Notes on a minibinder for TsaE from Jonquetella

The target was TsaE, the tRNA threonylcarbamoyladenosine biosynthesis protein from Jonquetella; the sequence used may be one domain of it.

Target sequence: MTGGESFSLFLATPDETVRLGEMLARCAFPGLAIFLEGDLGAGKTTLVTGMCRALGWDRPSSPTFAIVNEYPARQPLAHVDLYRLEDVDERDFGLSDYLSDGWILAIEWPDRLRAAEFPEWWRIQLTCADSGRNVRLSSSGRLACEALEKLRAEVCRGD

Starting binder, a 65-residue minibinder: PKSPAERYLARIEFEELAGELILDIERWREKIKKAKNPRTRRRYLKIIIFIIKQLEKAIKKYLAQ

This is the structural model for those sequences.
């Protein structure tokens, strides 16, 4: 019932990927989980860079070996990268604590994570195309769906 | 049975993952020492316990080969 409509975008350049990340951050809200899907090099981390920039984080990024990177900006964001792990049980990890504490979660390689029960989420699927990136965005949860519709409206207004 | 090349690649993969997990454990140890808020400290403890469990899993998988 609360699953939102999906929509698609085309990103011609890496700068457009960063700008999408900035728009995502402006439409996001405390307690939102963002699932980032796509192969290596598809632009997942570039999206996170854009989100962090929009949230006012201008310090050096954390080491690439870290599974969880915290960005305690005015709107805190936790970046989780599960690339090196397999079969991660969310109940053992406790990522939901971030959401209940008002953080945004951005999770790369979410298929490695099981037993996650996040009430409000976006799914962002990036695939390589000949001249750029195709992006499919979908959502679940009332607030997440409303926020994604705001993003869709902003993208359609784009100059 | 694994080939010599497959065993070598498994060892390299294990050594890289274990090294990264050990560095991450040390990073979270430092964060726990600095955490003043009890809720934050508890969250950090859960994270470091999780990473320790991932290191244990990696070791067990490697030793079973």
């Amino acid at each position: 019932m609360t699953g939102g409509e999906s929509f698609s975008l085309f990103l011609a350049t890496p700068d457009e990927t960063v700008r999408l990340g900035e728009m995502l951050a402006r439409c996001a809200f405390p307690g939102l989980a963002i699932f980032l899907e796509g192969d290596l090099g598809a632009g997942k981390t570039t999206l996170v860079t854009g989100m962090c920039r929009a949230l006012g984080w201008d310090r050096p990024s954390s080491p690439t070996f870290a599974i969880v990177n915290e960005y305690p900006a005015r709107q805190p964001l936790a970046h989780v990268d599960l690339y090196r792990l397999e079969d991660v049980d969310e109940r053992d990890f406790g990522l939901s604590d971030y959401l209940s504490d008002g953080w945004i979660l951005a999770i790369e390689w979410p298929d490695r994570l099981r037993a996650a029960e996040f009430p409000e989420w976006w799914r962002i699927q990036l695939t390589c195309a000949d001249s750029g990136r195709n992006v499919r965005l979908s959502s679940s949860g009332r607030l997440a769906c409303e926020a994604l519709e705001k993003l869709r409206a902003e993208v359609c207004r784009g100059d | 049975p694994k080939s010599p090349a497959e065993r070598y690649l498994a060892r390299i993969e294990f050594e890289e993952l274990a090294g990264e997990l050990i560095l991450d454990i040390e990073r979270w140890r430092e964060k726990i020492k600095k955490a003043k808020n009890p809720r934050t400290r508890r969250r950090y403890l859960k994270i470091i316990i999780f990473i320790i469990k991932q290191l244990e899993k990696a070791i067990k998988k490697y030793l079973a080969q």

Every structure and every binding change below was computed with a prediction model; nothing was measured in the lab.

The first design carried Glu20→Arg, Arg27→Ala, Lys46→Leu and Gln54→Arg. As for these four changes together, the binder ended up with much worse predicted binding, so the starting binder stayed the current lead. On its first helix, Glu20 had packed against the target's Phe65 and paired with Arg84, while Arg27 packed on Pro63 and hydrogen-bonded to the backbone of Val68. On the second helix, Lys46 paired with Asp97 and Gln54 packed on Leu85. The changed binder could not be placed with confidence, so its new contacts can't be read. Charge was one likely problem: Arg20 would have met Arg84, and Leu46 could not pair with Asp97.

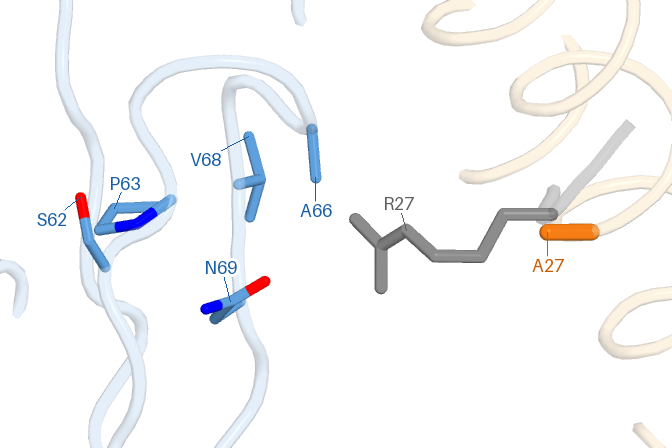
Close-up of Arg27→Ala, with the old side chain gray, the new one orange and target residues Ser62, Pro63, Ala66, Val68 and Asn69 blue. Each close-up shows one of several predicted models, with close polar atoms joined by dashes; the text follows the consensus of the predictions, so the two can differ.

The next design paired Ile51→Ser with Lys61→Ser, both on the second helix. What they did together, basically, was reduce predicted binding, and the lead was unchanged. Residue 51 touched the target's Ile67 only lightly before and after. Lys61 had formed a salt bridge with Glu86, and Ser61 held no steady contact. The likeliest loss was that charge pairing, since serine is uncharged, though the two changes were not separated.

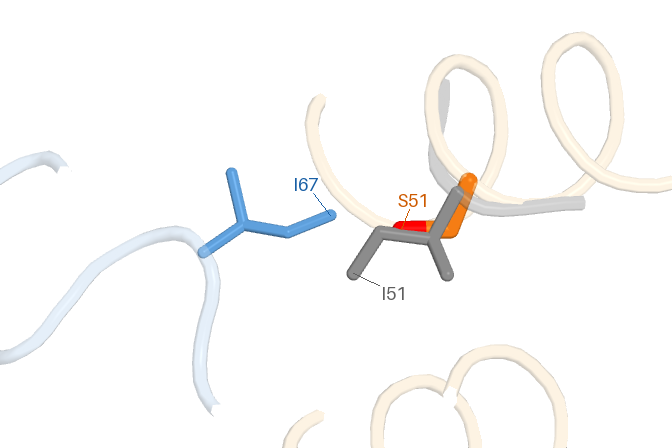
Close-up of Ile51→Ser beside the target's Ile67.

Glu16→Asp, Leu21→Ile, Phe50→Tyr and Lys61→Arg came next. Introduced into this binder, the set was a predicted setback, and the current lead stood. On the first helix, residue 16 lost its light touch on Arg84, while Ile21 gained packing on Phe65. On the second, Phe50 had packed on the target's Leu85, Val88, Asp92 and Phe93; Tyr50 kept only the last two. Arg61 lost the salt bridge to Glu86 despite keeping the positive charge. The shrunken contact at 50 may have contributed, but four changes moved at once.

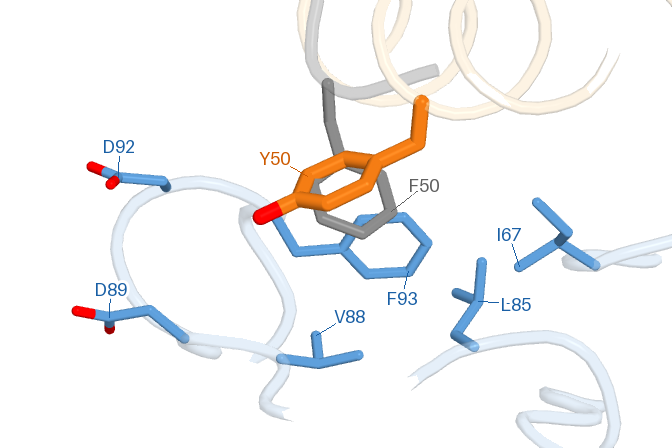
Close-up of Phe50→Tyr with target residues Ile67, Leu85, Val88, Asp89, Asp92 and Phe93.

Glu13→Leu, Ile47→Gly, Phe50→Ala and Gln54→Met were then combined. Versus the current lead, this design was predicted to bind much worse and was not carried forward. Gly47 only brushed Phe93, where Ile47 had packed on Tyr98. Ala50 lost Leu85 and Val88, while Met54 kept Leu85 and added Val88 and Phe93. Leu13 lost a slight contact with Arg84. Taking large nonpolar side chains from 47 and 50 probably cost more than Met54 returned.

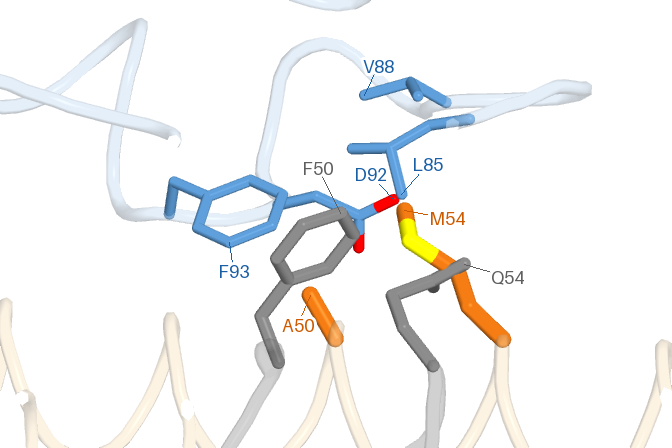
Close-up of Phe50→Ala and Gln54→Met with target residues Leu85, Val88, Asp92 and Phe93.

Consider Tyr44→His, Lys46→Arg, Phe50→Trp and Lys57→Tyr, all on the second helix, which together tended to worsen predicted binding; the lead stayed put. His44 kept the hydrogen bond to the target's Glu70 but not the packing. Arg46 still paired with Asp97. Trp50 held all of Phe50's contacts and added Ile67. Tyr57 merely grazed Glu86, whose backbone Lys57 had hydrogen-bonded. Losses at 44 and 57 may have outweighed the gain at 50, but no single change could be blamed.

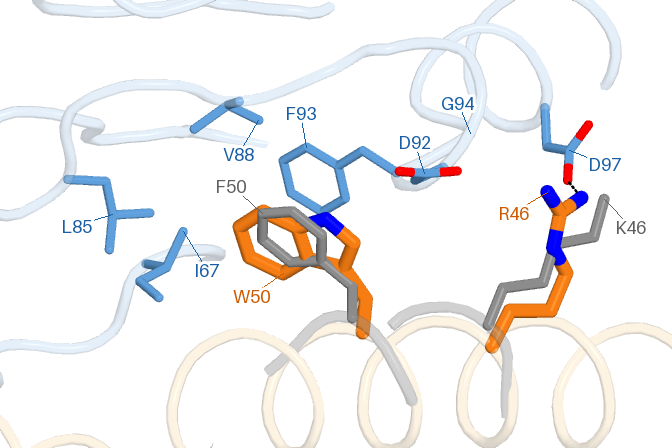
Close-up of Phe50→Trp and Lys46→Arg with target residues Ile67, Leu85, Val88, Asp92, Phe93, Gly94 and Asp97.

Glu20→Gln, Arg27→Thr, Lys31→Met and Ile47→Pro made up the following design. As for this set, the binder ended up far worse in the predictions, and the lead was kept. No reliable placement on the target came out, so only the old contacts can be discussed: Glu20 with Arg84, Arg27 with Pro63 and the Val68 backbone, Lys31 with Glu70, and Ile47 with Tyr98. Proline within a helix usually disturbs it, which is a plausible part of the failure.

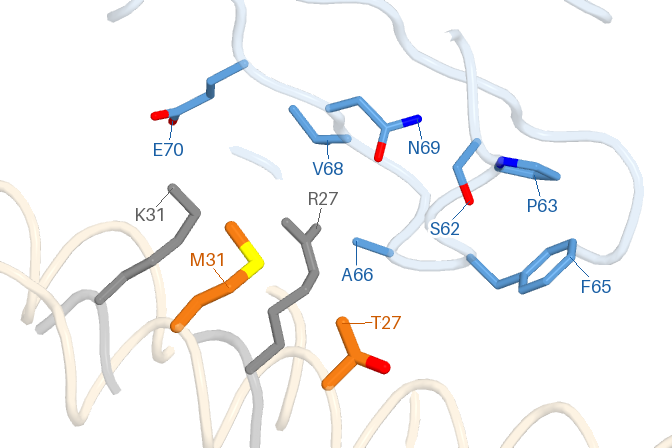
Close-up of Arg27→Thr and Lys31→Met with target residues Ser62, Pro63, Phe65, Ala66, Val68, Asn69 and Glu70.

Next came Glu20→Ile, Leu23→Gly, Arg27→Glu and Gln54→His. What this combination did, basically, was cut predicted binding sharply; the lead remained. Ile20 packed on the target's Phe65 and Arg84, and His54 kept Leu85. Gly23 lost the packing on Phe65, and Glu27 kept neither Pro63 nor the Val68 backbone. The losses at 23 and 27 looked the likelier cause, glycine having no side chain to pack.

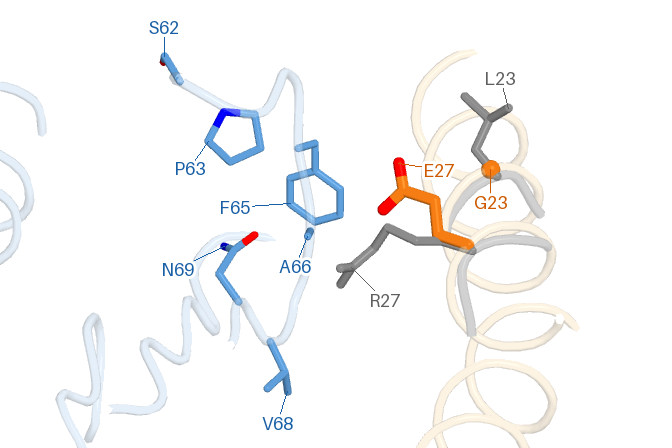
Close-up of Arg27→Glu and Leu23→Gly with target residues Ser62, Pro63, Phe65, Ala66, Val68 and Asn69.

A smaller design held Phe50→Tyr and Lys57→Arg. Introduced into this binder, the pair was a predicted setback, and the lead did not move. Tyr50 kept Val88, Asp92 and Phe93 and gained a hydrogen bond to the backbone of Asp87, but lost Leu85. Arg57 hydrogen-bonded to the backbone of Asp87 instead of Glu86. One polar contact seemed a poor trade for nonpolar packing, though the contacts alone don't settle it.

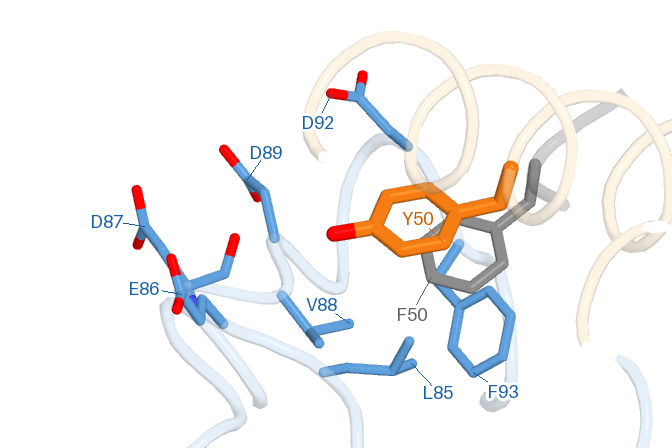
Close-up of Phe50→Tyr with target residues Leu85, Glu86, Asp87, Val88, Asp89, Asp92 and Phe93.

Lys46→Arg and Ile47→Leu were then made side by side on the second helix. Versus the current lead, this design was predicted to bind better, and it became the new lead. Arg46 kept the salt bridge to the target's Asp97, packed on Gly94 and hydrogen-bonded to the backbone of Arg91. Leu47 packed on Phe93 rather than Tyr98. Arginine's larger charged group probably helped it reach more partners, but the two changes were not tested apart.

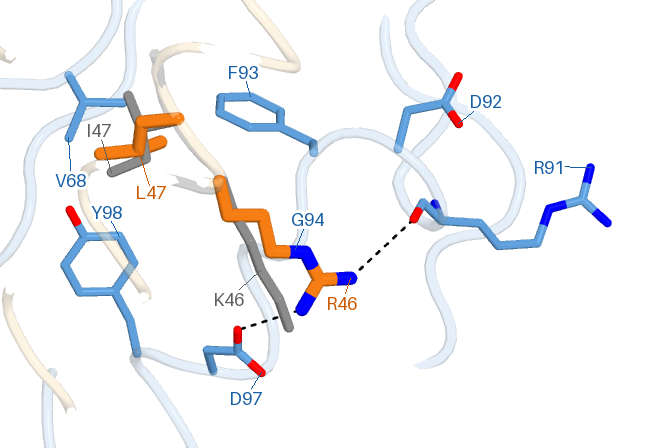
Close-up of Lys46→Arg and Ile47→Leu with target residues Val68, Arg91, Asp92, Phe93, Gly94, Asp97 and Tyr98.

From that lead, Asp24→Tyr and Arg46→Leu were tried. Consider the pair, which tended to worsen predicted binding, here by a large margin; the lead held. Asp24, on the first helix, had only grazed Ala66 and Ile67, whereas Arg46 had its full set of contacts. The new complex was not modelled with confidence. Leu46 could not pair with Asp97, a likely cost, and the bulk of Tyr24 may have added to it.

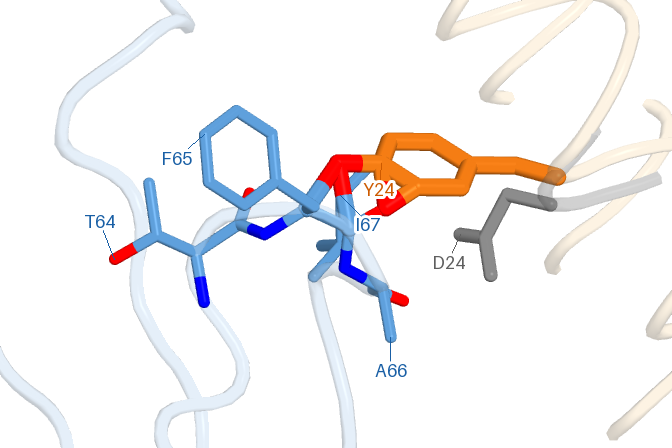
Close-up of Asp24→Tyr with target residues Thr64, Phe65, Ala66 and Ile67.

Asp24→Leu and Arg46→Thr followed. As for these two, the binder ended up much worse by prediction, leaving the lead in place. Leu24 packed on the target's Phe65, Ala66 and Ile67, a gain on paper. Thr46 only skimmed Asp92, Phe93 and Gly94, and Arg27 lost its hydrogen bond to the Val68 backbone. The missing positive charge at 46 probably mattered more than the added packing at 24.

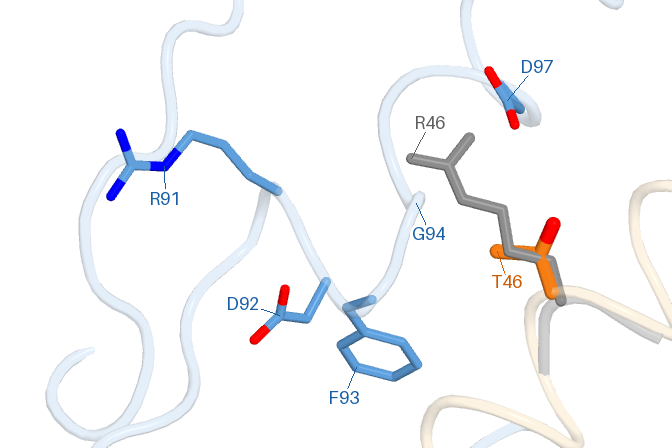
Close-up of Arg46→Thr with target residues Arg91, Asp92, Phe93, Gly94 and Asp97.

Arg46→Lys was next combined with Gln54→Glu. What the pair did, basically, was reduce predicted binding, so the lead was retained. Lys46 still paired with Asp97 but lost Gly94 and the Arg91 backbone. Glu54 packed on Leu85 as Gln54 had. The narrower reach of Lys46 was the visible loss, although the added negative charge at 54 could not be excluded.

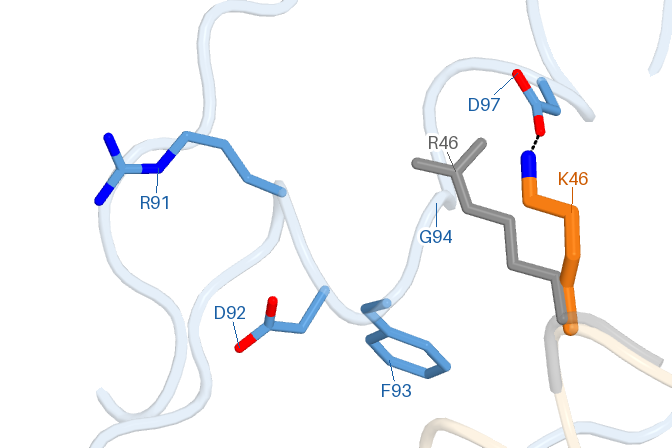
Close-up of Arg46→Lys with target residues Arg91, Asp92, Phe93, Gly94 and Asp97.

Glu20→Ile, Asp24→Gln, Trp28→Phe and Ala35→Thr were then introduced, the last in the loop between the helices. Introduced into this binder, they were a predicted improvement and made a new lead. Glu20 had only grazed Phe65 and Arg84; Ile20 packed on both, plus Ala66 and Ile67. Gln24 packed on Val68 and hydrogen-bonded to the backbones of Ile67 and Val68. Phe28 kept Val68 but dropped Glu70, and residue 35 touched nothing. Nonpolar Ile20 probably suited its mostly nonpolar surroundings, but credit belongs to the set.

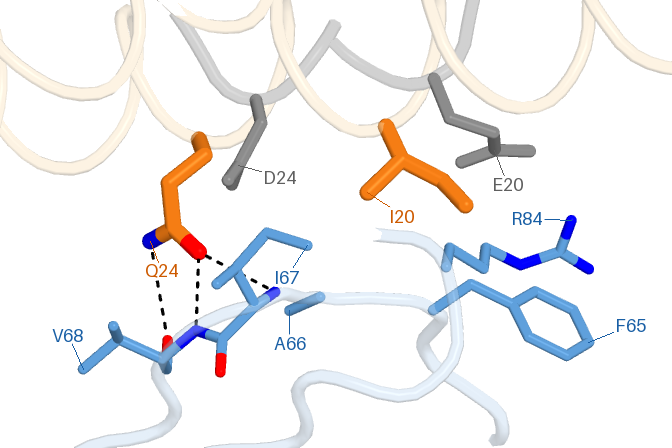
Close-up of Glu20→Ile and Asp24→Gln with target residues Phe65, Ala66, Ile67, Val68 and Arg84.

On the first helix of this lead, Glu16→Lys and Leu21→Met were tried. Versus the current lead, the design was predicted to bind about equally well, and the lead was kept. Glu16 had paired with Arg84; Lys16 put a like charge near it. Met21 only brushed Ile67 and Leu85, where Leu21 had packed on Ile67. Leu17 gained packing on Arg84, which may have offset some of this, but the contacts don't fully explain the even result.

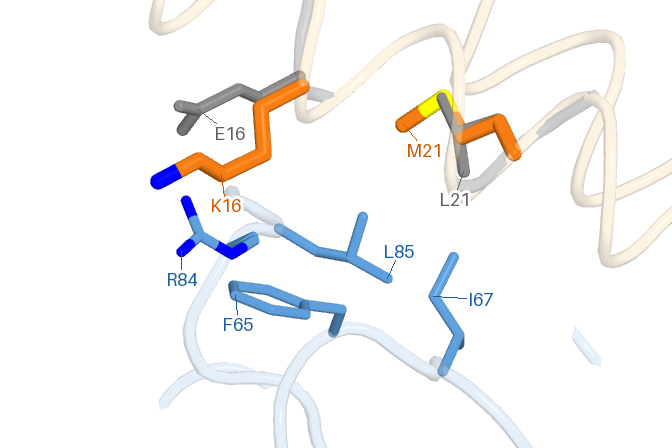
Close-up of Leu21→Met and Glu16→Lys with target residues Phe65, Ile67, Arg84 and Leu85.

Another design joined Glu16→Arg, Ile20→Glu, Arg46→Lys and Leu47→Ile. Consider the set, which tended to worsen predicted binding, and strongly; the lead stood. Arg16 lost its pairing with Arg84. Glu20 paired with Arg84 but gave up Ala66 and Ile67. Lys46 kept only Asp97, and Ile47 packed on Tyr98 without Phe93. Less nonpolar contact at 20 and 47 was a likely factor, with no way to rank the four.

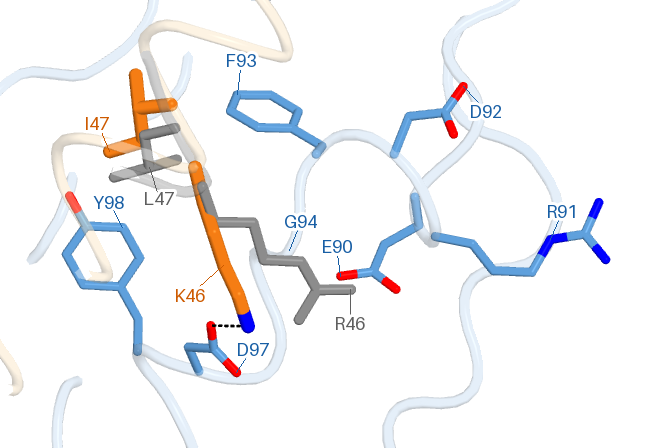
Close-up of Arg46→Lys and Leu47→Ile with target residues Glu90, Arg91, Asp92, Phe93, Gly94, Asp97 and Tyr98.

Ile20→Asp and Leu47→Trp were tried together. As for this pair, the binder ended up much worse in the predictions, and the lead was not replaced. Trp47 touched more of the target than Leu47 had: Ile67, Val68, Phe93, Leu95 and Tyr98. Asp20 paired with Arg84 and packed on Phe65 but lost Ala66 and Ile67. A charge in place of Ile20 probably hurt; whether Trp47 did too was left open.

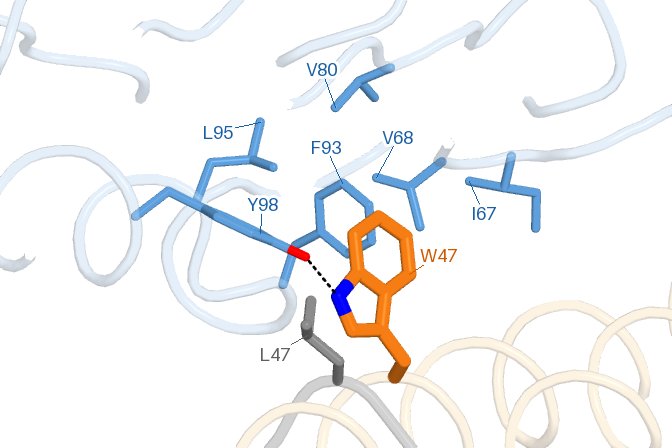
Close-up of Leu47→Trp with target residues Ile67, Val68, Val80, Phe93, Leu95 and Tyr98.

The best design overall was therefore the lead carrying Glu20→Ile, Asp24→Gln, Trp28→Phe, Ala35→Thr, Lys46→Arg and Ile47→Leu, predicted to bind far better than the starting binder.

Final binder: PKSPAERYLARIEFEELAGILILQIERFREKIKKTKNPRTRRRYLRLIIFIIKQLEKAIKKYLAQ

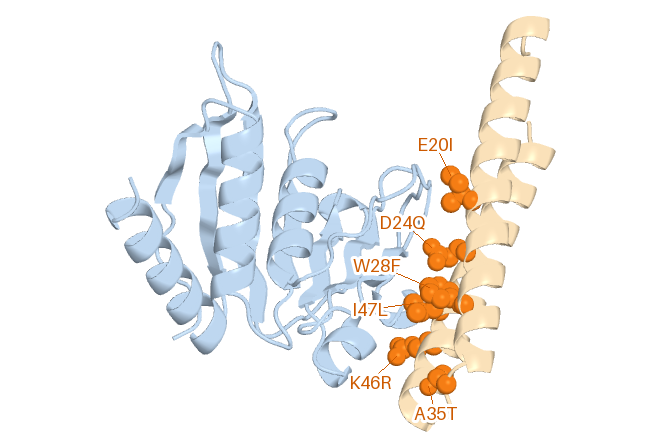
The whole final complex, with the target pale blue, the binder pale orange and the side chains that differ from the start shown as orange spheres.

On the first helix, the predictions favor a nonpolar residue at 20, facing the target's Phe65, Ala66 and Ile67. Ile20 also appeared in a design that did poorly, so it needs its neighbors intact, notably Leu23 and Arg27. Gln24 fitted better than Asp, Tyr or Leu in the combinations tried. Position 16 tolerated Lys in one design, while Asp and Arg came with losses.

On the second helix, the predictions favor Arg46 near Asp97, with Lys a weaker substitute and uncharged Leu or Thr best avoided. Leu47 did best beside Phe93 and Tyr98; Gly, Pro and Trp there all came in much worse designs. Phe50 belongs against Leu85, Val88 and Phe93, since Tyr, Ala and Trp never accompanied a gain. Lys57 and Lys61, near Glu86, are also best left alone.

More broadly, this target appears to want nonpolar side chains against its loops and positive ones near Glu70, Glu86, Asp97 and Asp101. Arg39 and Arg43 fit that pattern but were never varied. Most changes came in groups, so each preference is a predicted tendency, not a proven rule.